# Tuning a minibinder against a Cro/CI family regulator

The target was a Cro/CI family transcriptional regulator from Pseudomonadota, possibly a single domain of it: MNVHPIERAAGLLGGYKALADRLGVTKSAVHQWKGEGRQVPPEHCPDIERLTAGQVTCEQLNDKVDWAYLRSACS

The starting design was an 86-residue minibinder: SNNYPVVKLSKKEGIIVFPTEKKDVYKLFARRDGEILPESVIVSKEKLIKKLGKENYEILASGKRIKDKEIRKKIFEILKKLIEEQ

Computed backbone of the complex, before any changes:
Amino acid sequence: MNVHPIERAAGLLGGYKALADRLGVTKSAVHQWKGEGRQVPPEHCPDIERLTAGQVTCEQLNDKVDWAYLRSACS
Amino acid sequence: SNNYPVVKLSKKEGIIVFPTEKKDVYKLFARRDGEILPESVIVSKEKLIKKLGKENYEILASGKRIKDKEIRKKIFEILKKLIEEQ
């Protein structure tokens, strides 16, 4: 059984409110990112990765962005 | 796969431009050595047009790779300054 990456990020940061406050969004918005095949908005993914010290990655949070291209040293 | 505006100056440096959930508002991140850095800024379309000019803004906003090296470098330096000015 897989834990949603947002659930893991919230747990690492002290709860959904803590995560939402760090991102400057509502708690409701964060909860919605878990639902209905939704992905975390790309603009929040790097912040979540940094806040979790890399334990939750952009790739885990959003699989539609080509993160390899964005990160690439070998483009 | 999604096309997000990115200005990769070299293998080691770049700027990523994410559209946000607010219309005509973007979040810029610096990128170095495969890492997306904490330095970021939120900018409006209007500010991007003011700094880049409409033609360069449209090139950036297309999300396509910028093949002209001189245009790419000019856009990169302007976006870098926007991040540094915050």

The target's site combined nonpolar residues (Pro42, Pro46, Trp67, Tyr69, Leu70) with charged ones (Glu43, Asp47, Arg50, Arg71), all on helices. The binder met it with strands and loops, laying its Phe18 across the nonpolar patch and pairing its Lys27 with target Asp47.

The structures and binding effects described here were model predictions, so experiments might show something different. Each trial was built on, and compared with, the best design so far, called the reference.

## Trial 1: Y4W + P38E

With Y4W + P38E, predicted binding deteriorated relative to the reference. Binder Tyr4 had rested on target Pro42 and Val65, and binder Pro38 on target Arg50. Glutamate might have paired with that arginine, but the variant could not be placed reliably, leaving the cause unclear.

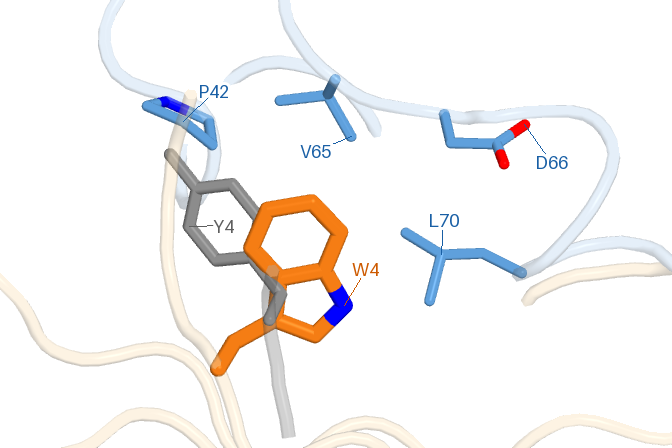
Y4W near target Pro42 and Val65, with the old side chain gray, the new one orange and target residues blue. Here and below, any dashes link polar atoms that lie close in one sampled model; the text counts only contacts that most of the models share.

## Trial 2: I16V + R31K + G34E

With I16V + R31K + G34E in place, the modelled binder roughly matched the reference, which was retained. Binder Val16 still touched target Leu70, and binder Glu34 met target Arg71. Binder Lys31 kept hydrogen bonds to the backbone of target Arg71 and Ser72, though not Leu70. The conservative substitutions apparently preserved most of each role.

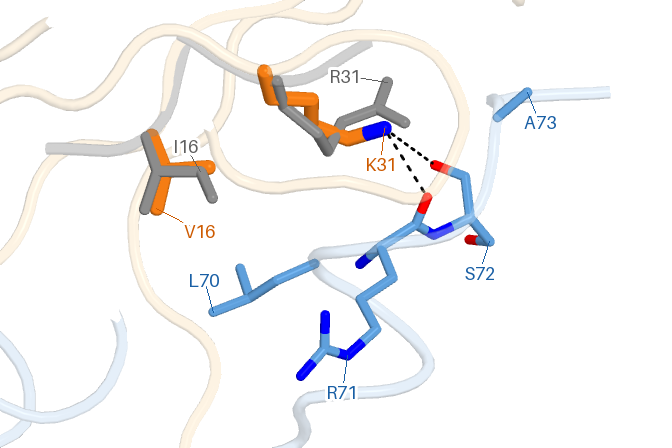
R31K and I16V beside target Leu70, Arg71 and Ser72.

## Trial 3: K8A + F29M + I36Q

As a result of K8A + F29M + I36Q, predicted affinity fell, and no dependable complex emerged. Alanine could not reproduce binder Lys8's hydrogen bond to the backbone of target Tyr69. Polar glutamine may also have suited target Pro46 and Trp67 less well than isoleucine had.

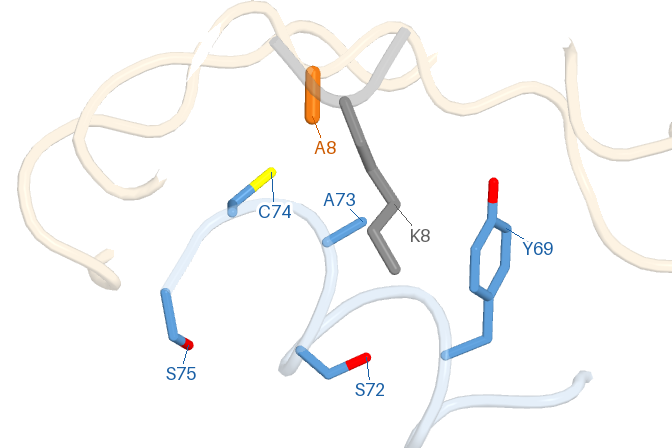
K8A near target Tyr69, Ser72 and Ala73.

## Trial 4: V6W + E21H + R31N

The binder bearing V6W + E21H + R31N was predicted to stick worse than the reference, and its placement was uncertain. Removing binder Glu21's charge near target Glu43 might have helped. However, binder Trp6 may have crowded target Tyr69 and Leu70, or the shorter asparagine may have missed arginine's hydrogen bonds.

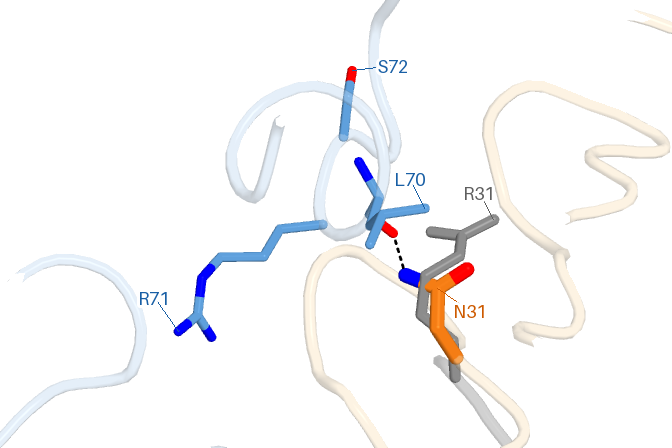
R31N beside target Leu70, Arg71 and Ser72.

## Trial 5: I16K + L37F

For I16K + L37F, computed binding weakened, with no trustworthy docking geometry. Binder Ile16 had leaned on target Leu70, whereas binder Leu37 had lacked a steady partner. Putting a charge against leucine was a plausible, though unproven, cause.

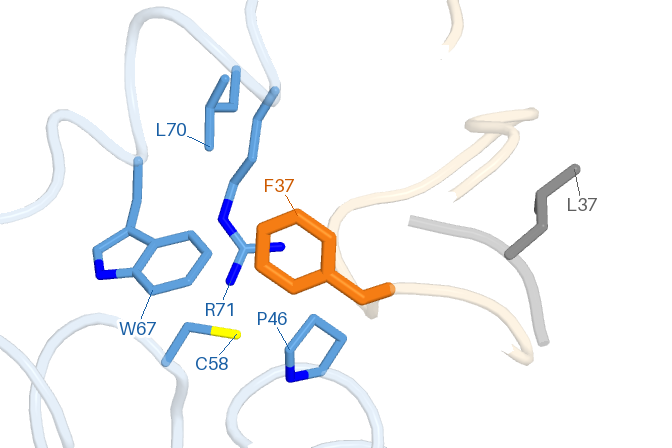
L37F overlaid on the earlier design's pose, with target Pro46, Cys58 and Trp67.

## Trial 6: E13A + F29D + R31V

With E13A + F29D + R31V in place, the binder outperformed the reference in prediction and replaced it. Contacts at the substituted positions did not explain this: binder Asp29 sat near the like-charged target Asp47, and binder Val31 touched target Arg71 without the former hydrogen bonds. New hydrogen bonds from binder Lys8 and Lys27 to the backbone of target Ser72 and Glu43, respectively, may have compensated.

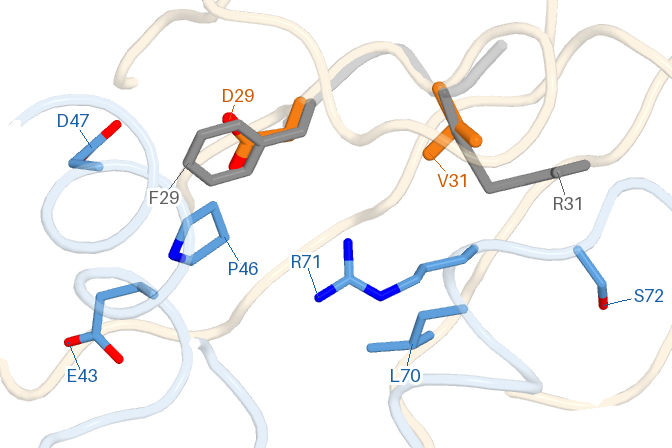
R31V and F29D with target Pro46, Asp47 and Arg71.

## Trial 7: I16L + L37E + P38A

After I16L + L37E + P38A, much predicted affinity was lost, along with any clear binding arrangement. Leucine changed the branching of the side chain facing target Leu70, and alanine may have loosened the loop beside target Arg50. No substitution could be singled out.

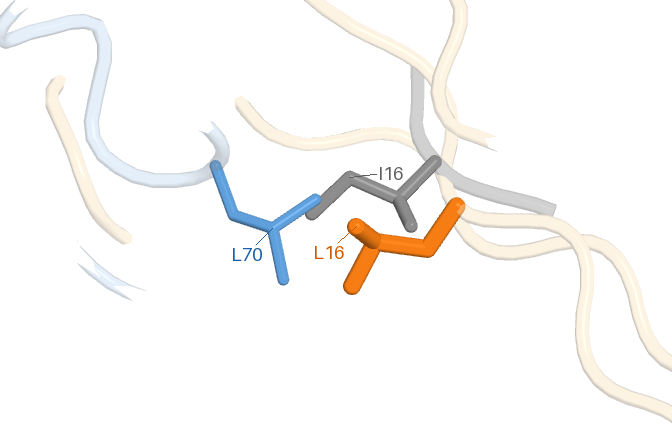
I16L beside target Leu70.

## Trial 8: N3D + K11L

The binder bearing N3D + K11L was expected to stick about as well as the reference and was not adopted. Binder Asp3 lost asparagine's contact with target Tyr69, while binder Leu11 reached target Cys74, apparently an even trade.

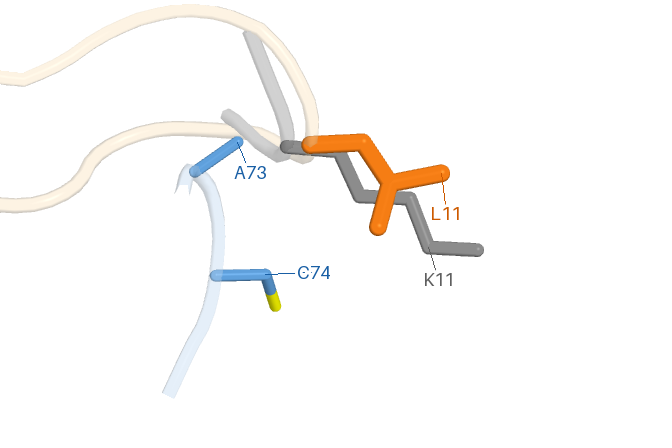
K11L near target Ala73 and Cys74.

## Trial 9: P38W

With P38W, modelled binding deteriorated. Tryptophan kept the contact with target Arg50 and added target Leu51, but binder Asn3 and Lys8 stopped resting against target Tyr69 and Ser72, respectively. Proline may have been shaping the loop, consistent with the earlier setbacks involving this position.

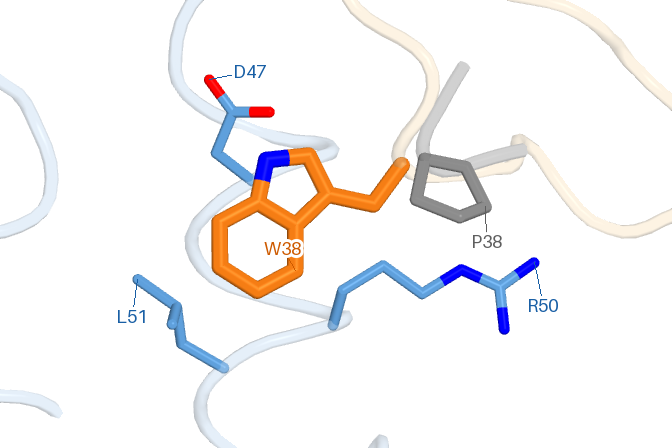
P38W beside target Asp47, Arg50 and Leu51.

## Trial 10: K11Y + A13N + I16F

With K11Y + A13N + I16F in place, the binder fell far below the reference in prediction and had no reliable orientation. Binder Lys11 and Ala13 had only grazed target Ala73, so suspicion fell on phenylalanine's bulk against target Leu70.

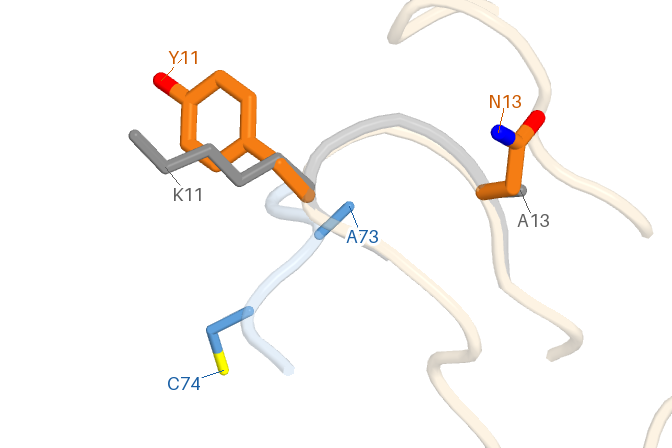
K11Y and A13N overlaid on the earlier design's pose, near target Ala73 and Cys74.

## Trial 11: V31Y

As a result of V31Y alone, predicted affinity dropped sharply, and the complex became uncertain. Binder Val31 had nestled against target Arg71. Since long, flexible arginine and lysine had both been accommodated here, the rigid ring probably fitted poorly.

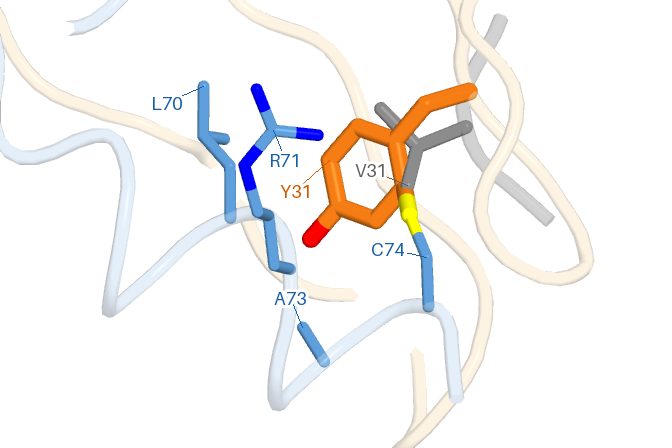
V31Y near target Leu70 and Arg71.

## Trial 12: I36F

The binder bearing I36F was predicted to stick far better and became the reference. Isoleucine had touched target Pro46 and Trp67; phenylalanine kept both and also reached target Cys58 and Leu70. The larger ring likely filled a hydrophobic pocket that isoleucine had only partly occupied.

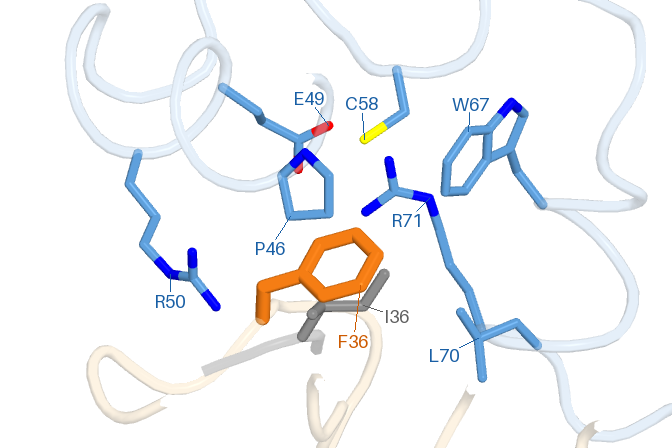
I36F among target Pro46, Cys58, Trp67 and Leu70.

## Trial 13: Y4E + G34K

For Y4E + G34K, computed binding was essentially unchanged, and the reference stayed. Binder Glu4 only brushed tyrosine's former partners, target Pro42 and Val65. Binder Lys34 kept the backbone hydrogen bond to target Arg71 and added packing there, perhaps offsetting the loss.

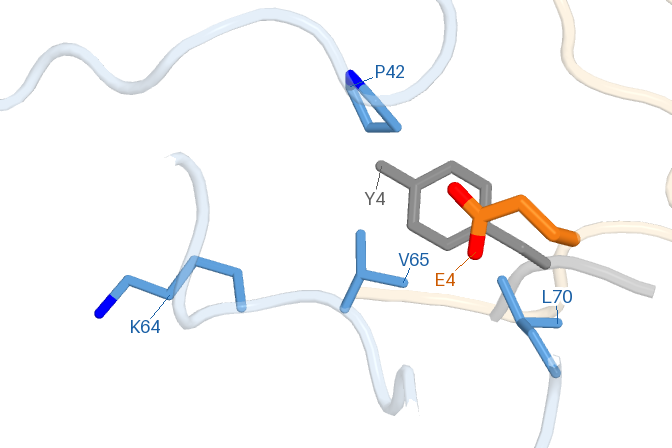
Y4E near target Pro42, Val65 and Leu70.

## Trial 14: K27R + F36Y + R65L

With K27R + F36Y + R65L in place, the modelled binder greatly underperformed the reference and could not be positioned with confidence. Tyrosine may have pushed a hydroxyl into the hydrophobic pocket. Yet binder Lys27's salt bridge to target Asp47 and binder Arg65's contact with target Tyr69 were also at stake.

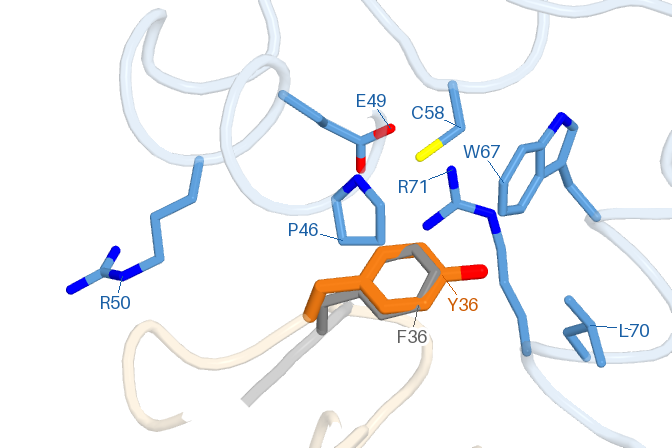
F36Y among target Pro46, Cys58, Trp67 and Leu70.

## Trial 15: E35R + L37T

Through E35R + L37T, predicted affinity was gained, and both substitutions were carried forward. Binder Thr37 preserved the backbone hydrogen bond to target Arg50, and binder Arg35 merely skimmed target Arg71. The benefit may have been indirect, as binder Val31 and Phe36 gained contacts with target Arg71 and Glu49, respectively.

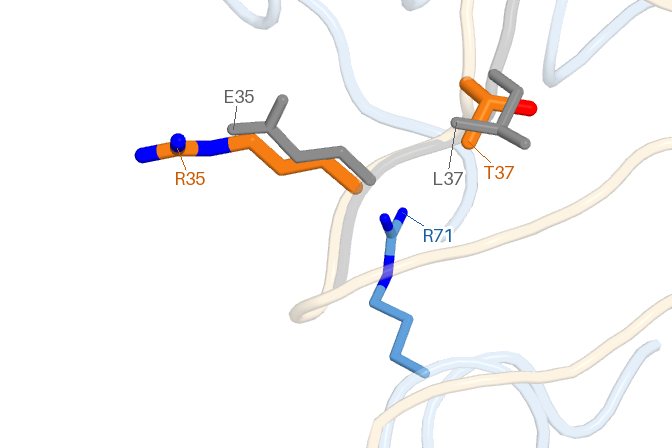
L37T and E35R with target Arg71.

## Trial 16: P5F + D33N + I42T

The binder bearing P5F + D33N + I42T was expected to stick better and became the reference. None of these positions steadily contacted the target before or after. Binder Tyr4 gained a hydrogen bond to the backbone of target Asp66, but some packing was lost, so the contacts left the improvement largely unexplained.

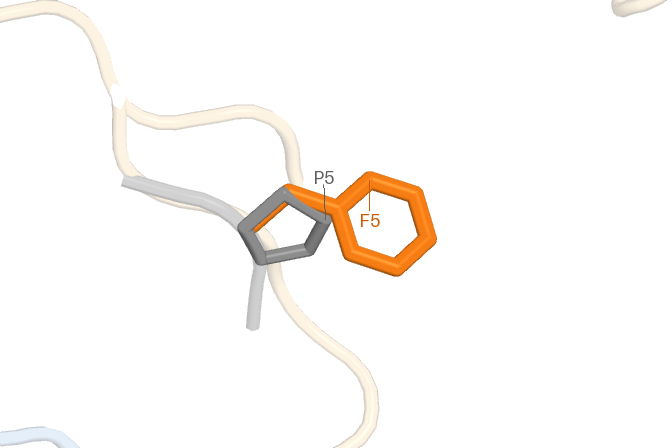
P5F, with no target residue close enough to draw.

## Trial 17: S10V + F18P + T37S

With S10V + F18P + T37S, predicted binding deteriorated severely, and the binder shifted position. Binder Ser37 kept its backbone hydrogen bond, but binder Pro18 lost phenylalanine's contacts with target Pro42, Glu43, Pro46 and Trp67. Removing that ring and putting proline in a strand was the likeliest cause.

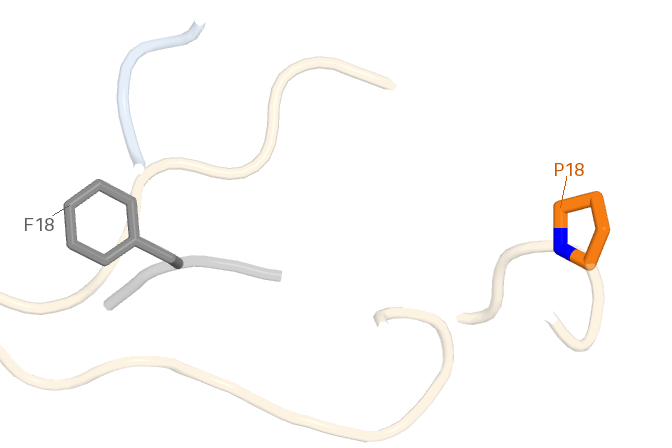
F18P with the old binder overlaid on the new pose and no target residue close enough to draw.

## Trial 18: Y4N + I15F + R35D

With Y4N + I15F + R35D in place, the binder was predicted to fall far short of the reference. Binder Asn4 lost tyrosine's hydrogen bond to target Asp66, and binder Lys8 lost packing against target Tyr69 and Leu70. Because Y4E had been tolerated earlier, losing tyrosine may not have been the whole explanation.

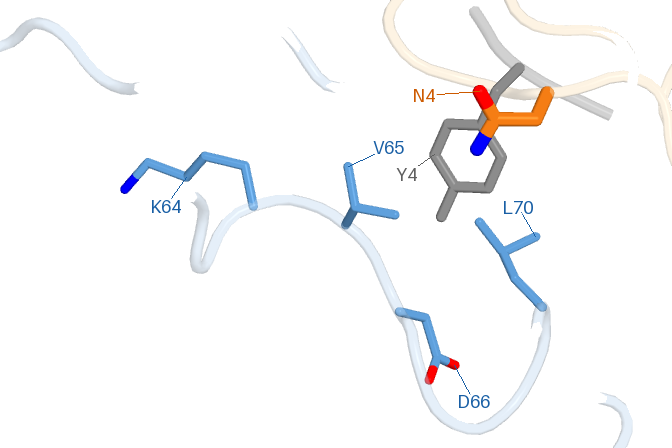
Y4N near target Val65, Asp66 and Leu70.

## The final design

The best design came from trial 16 and was predicted to bind far better than the start. It carried P5F + E13A + F29D + R31V + D33N + E35R + I36F + L37T + I42T.

Its sequence was: SNNYFVVKLSKKAGIIVFPTEKKDVYKLDAVRNGRFTPESVTVSKEKLIKKLGKENYEILASGKRIKDKEIRKKIFEILKKLIEEQ

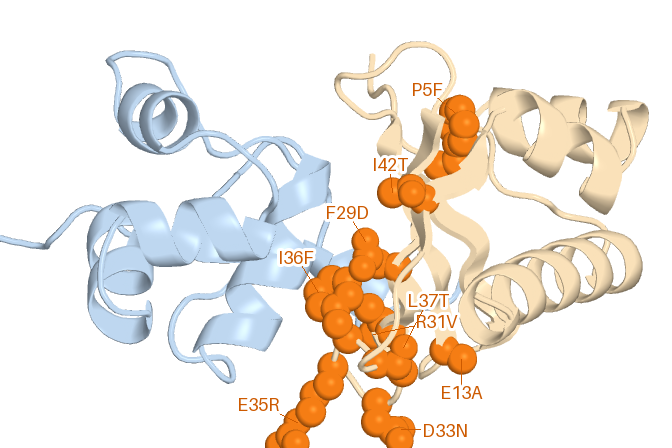
The final complex, with the target pale blue, the binder pale orange and side chains that differ from the start as orange spheres.

## What this target wants

The predictions favored phenylalanine at binder positions 18 and 36, covering the nonpolar surface around target Pro46 and Trp67. I36F was the only gain traced to a single substitution. Compact, branched side chains suited binder positions 16 and 31, beside target Leu70.

Polar contacts surrounded this core in the final model. Binder Lys27 and Asp29 formed salt bridges with target Asp47 and Arg50, respectively. Binder Lys8 and Tyr4 hydrogen-bonded to the target's backbone, while the backbone of binder Gly34 and Thr37 engaged target Arg71 and Arg50.

The predictions disfavored tyrosine at binder position 31 and tryptophan in place of binder Pro38, each tested alone. More tentatively, combined substitutions argued against proline at binder position 18, polar groups at 36, and charge, extra bulk or altered branching at 16.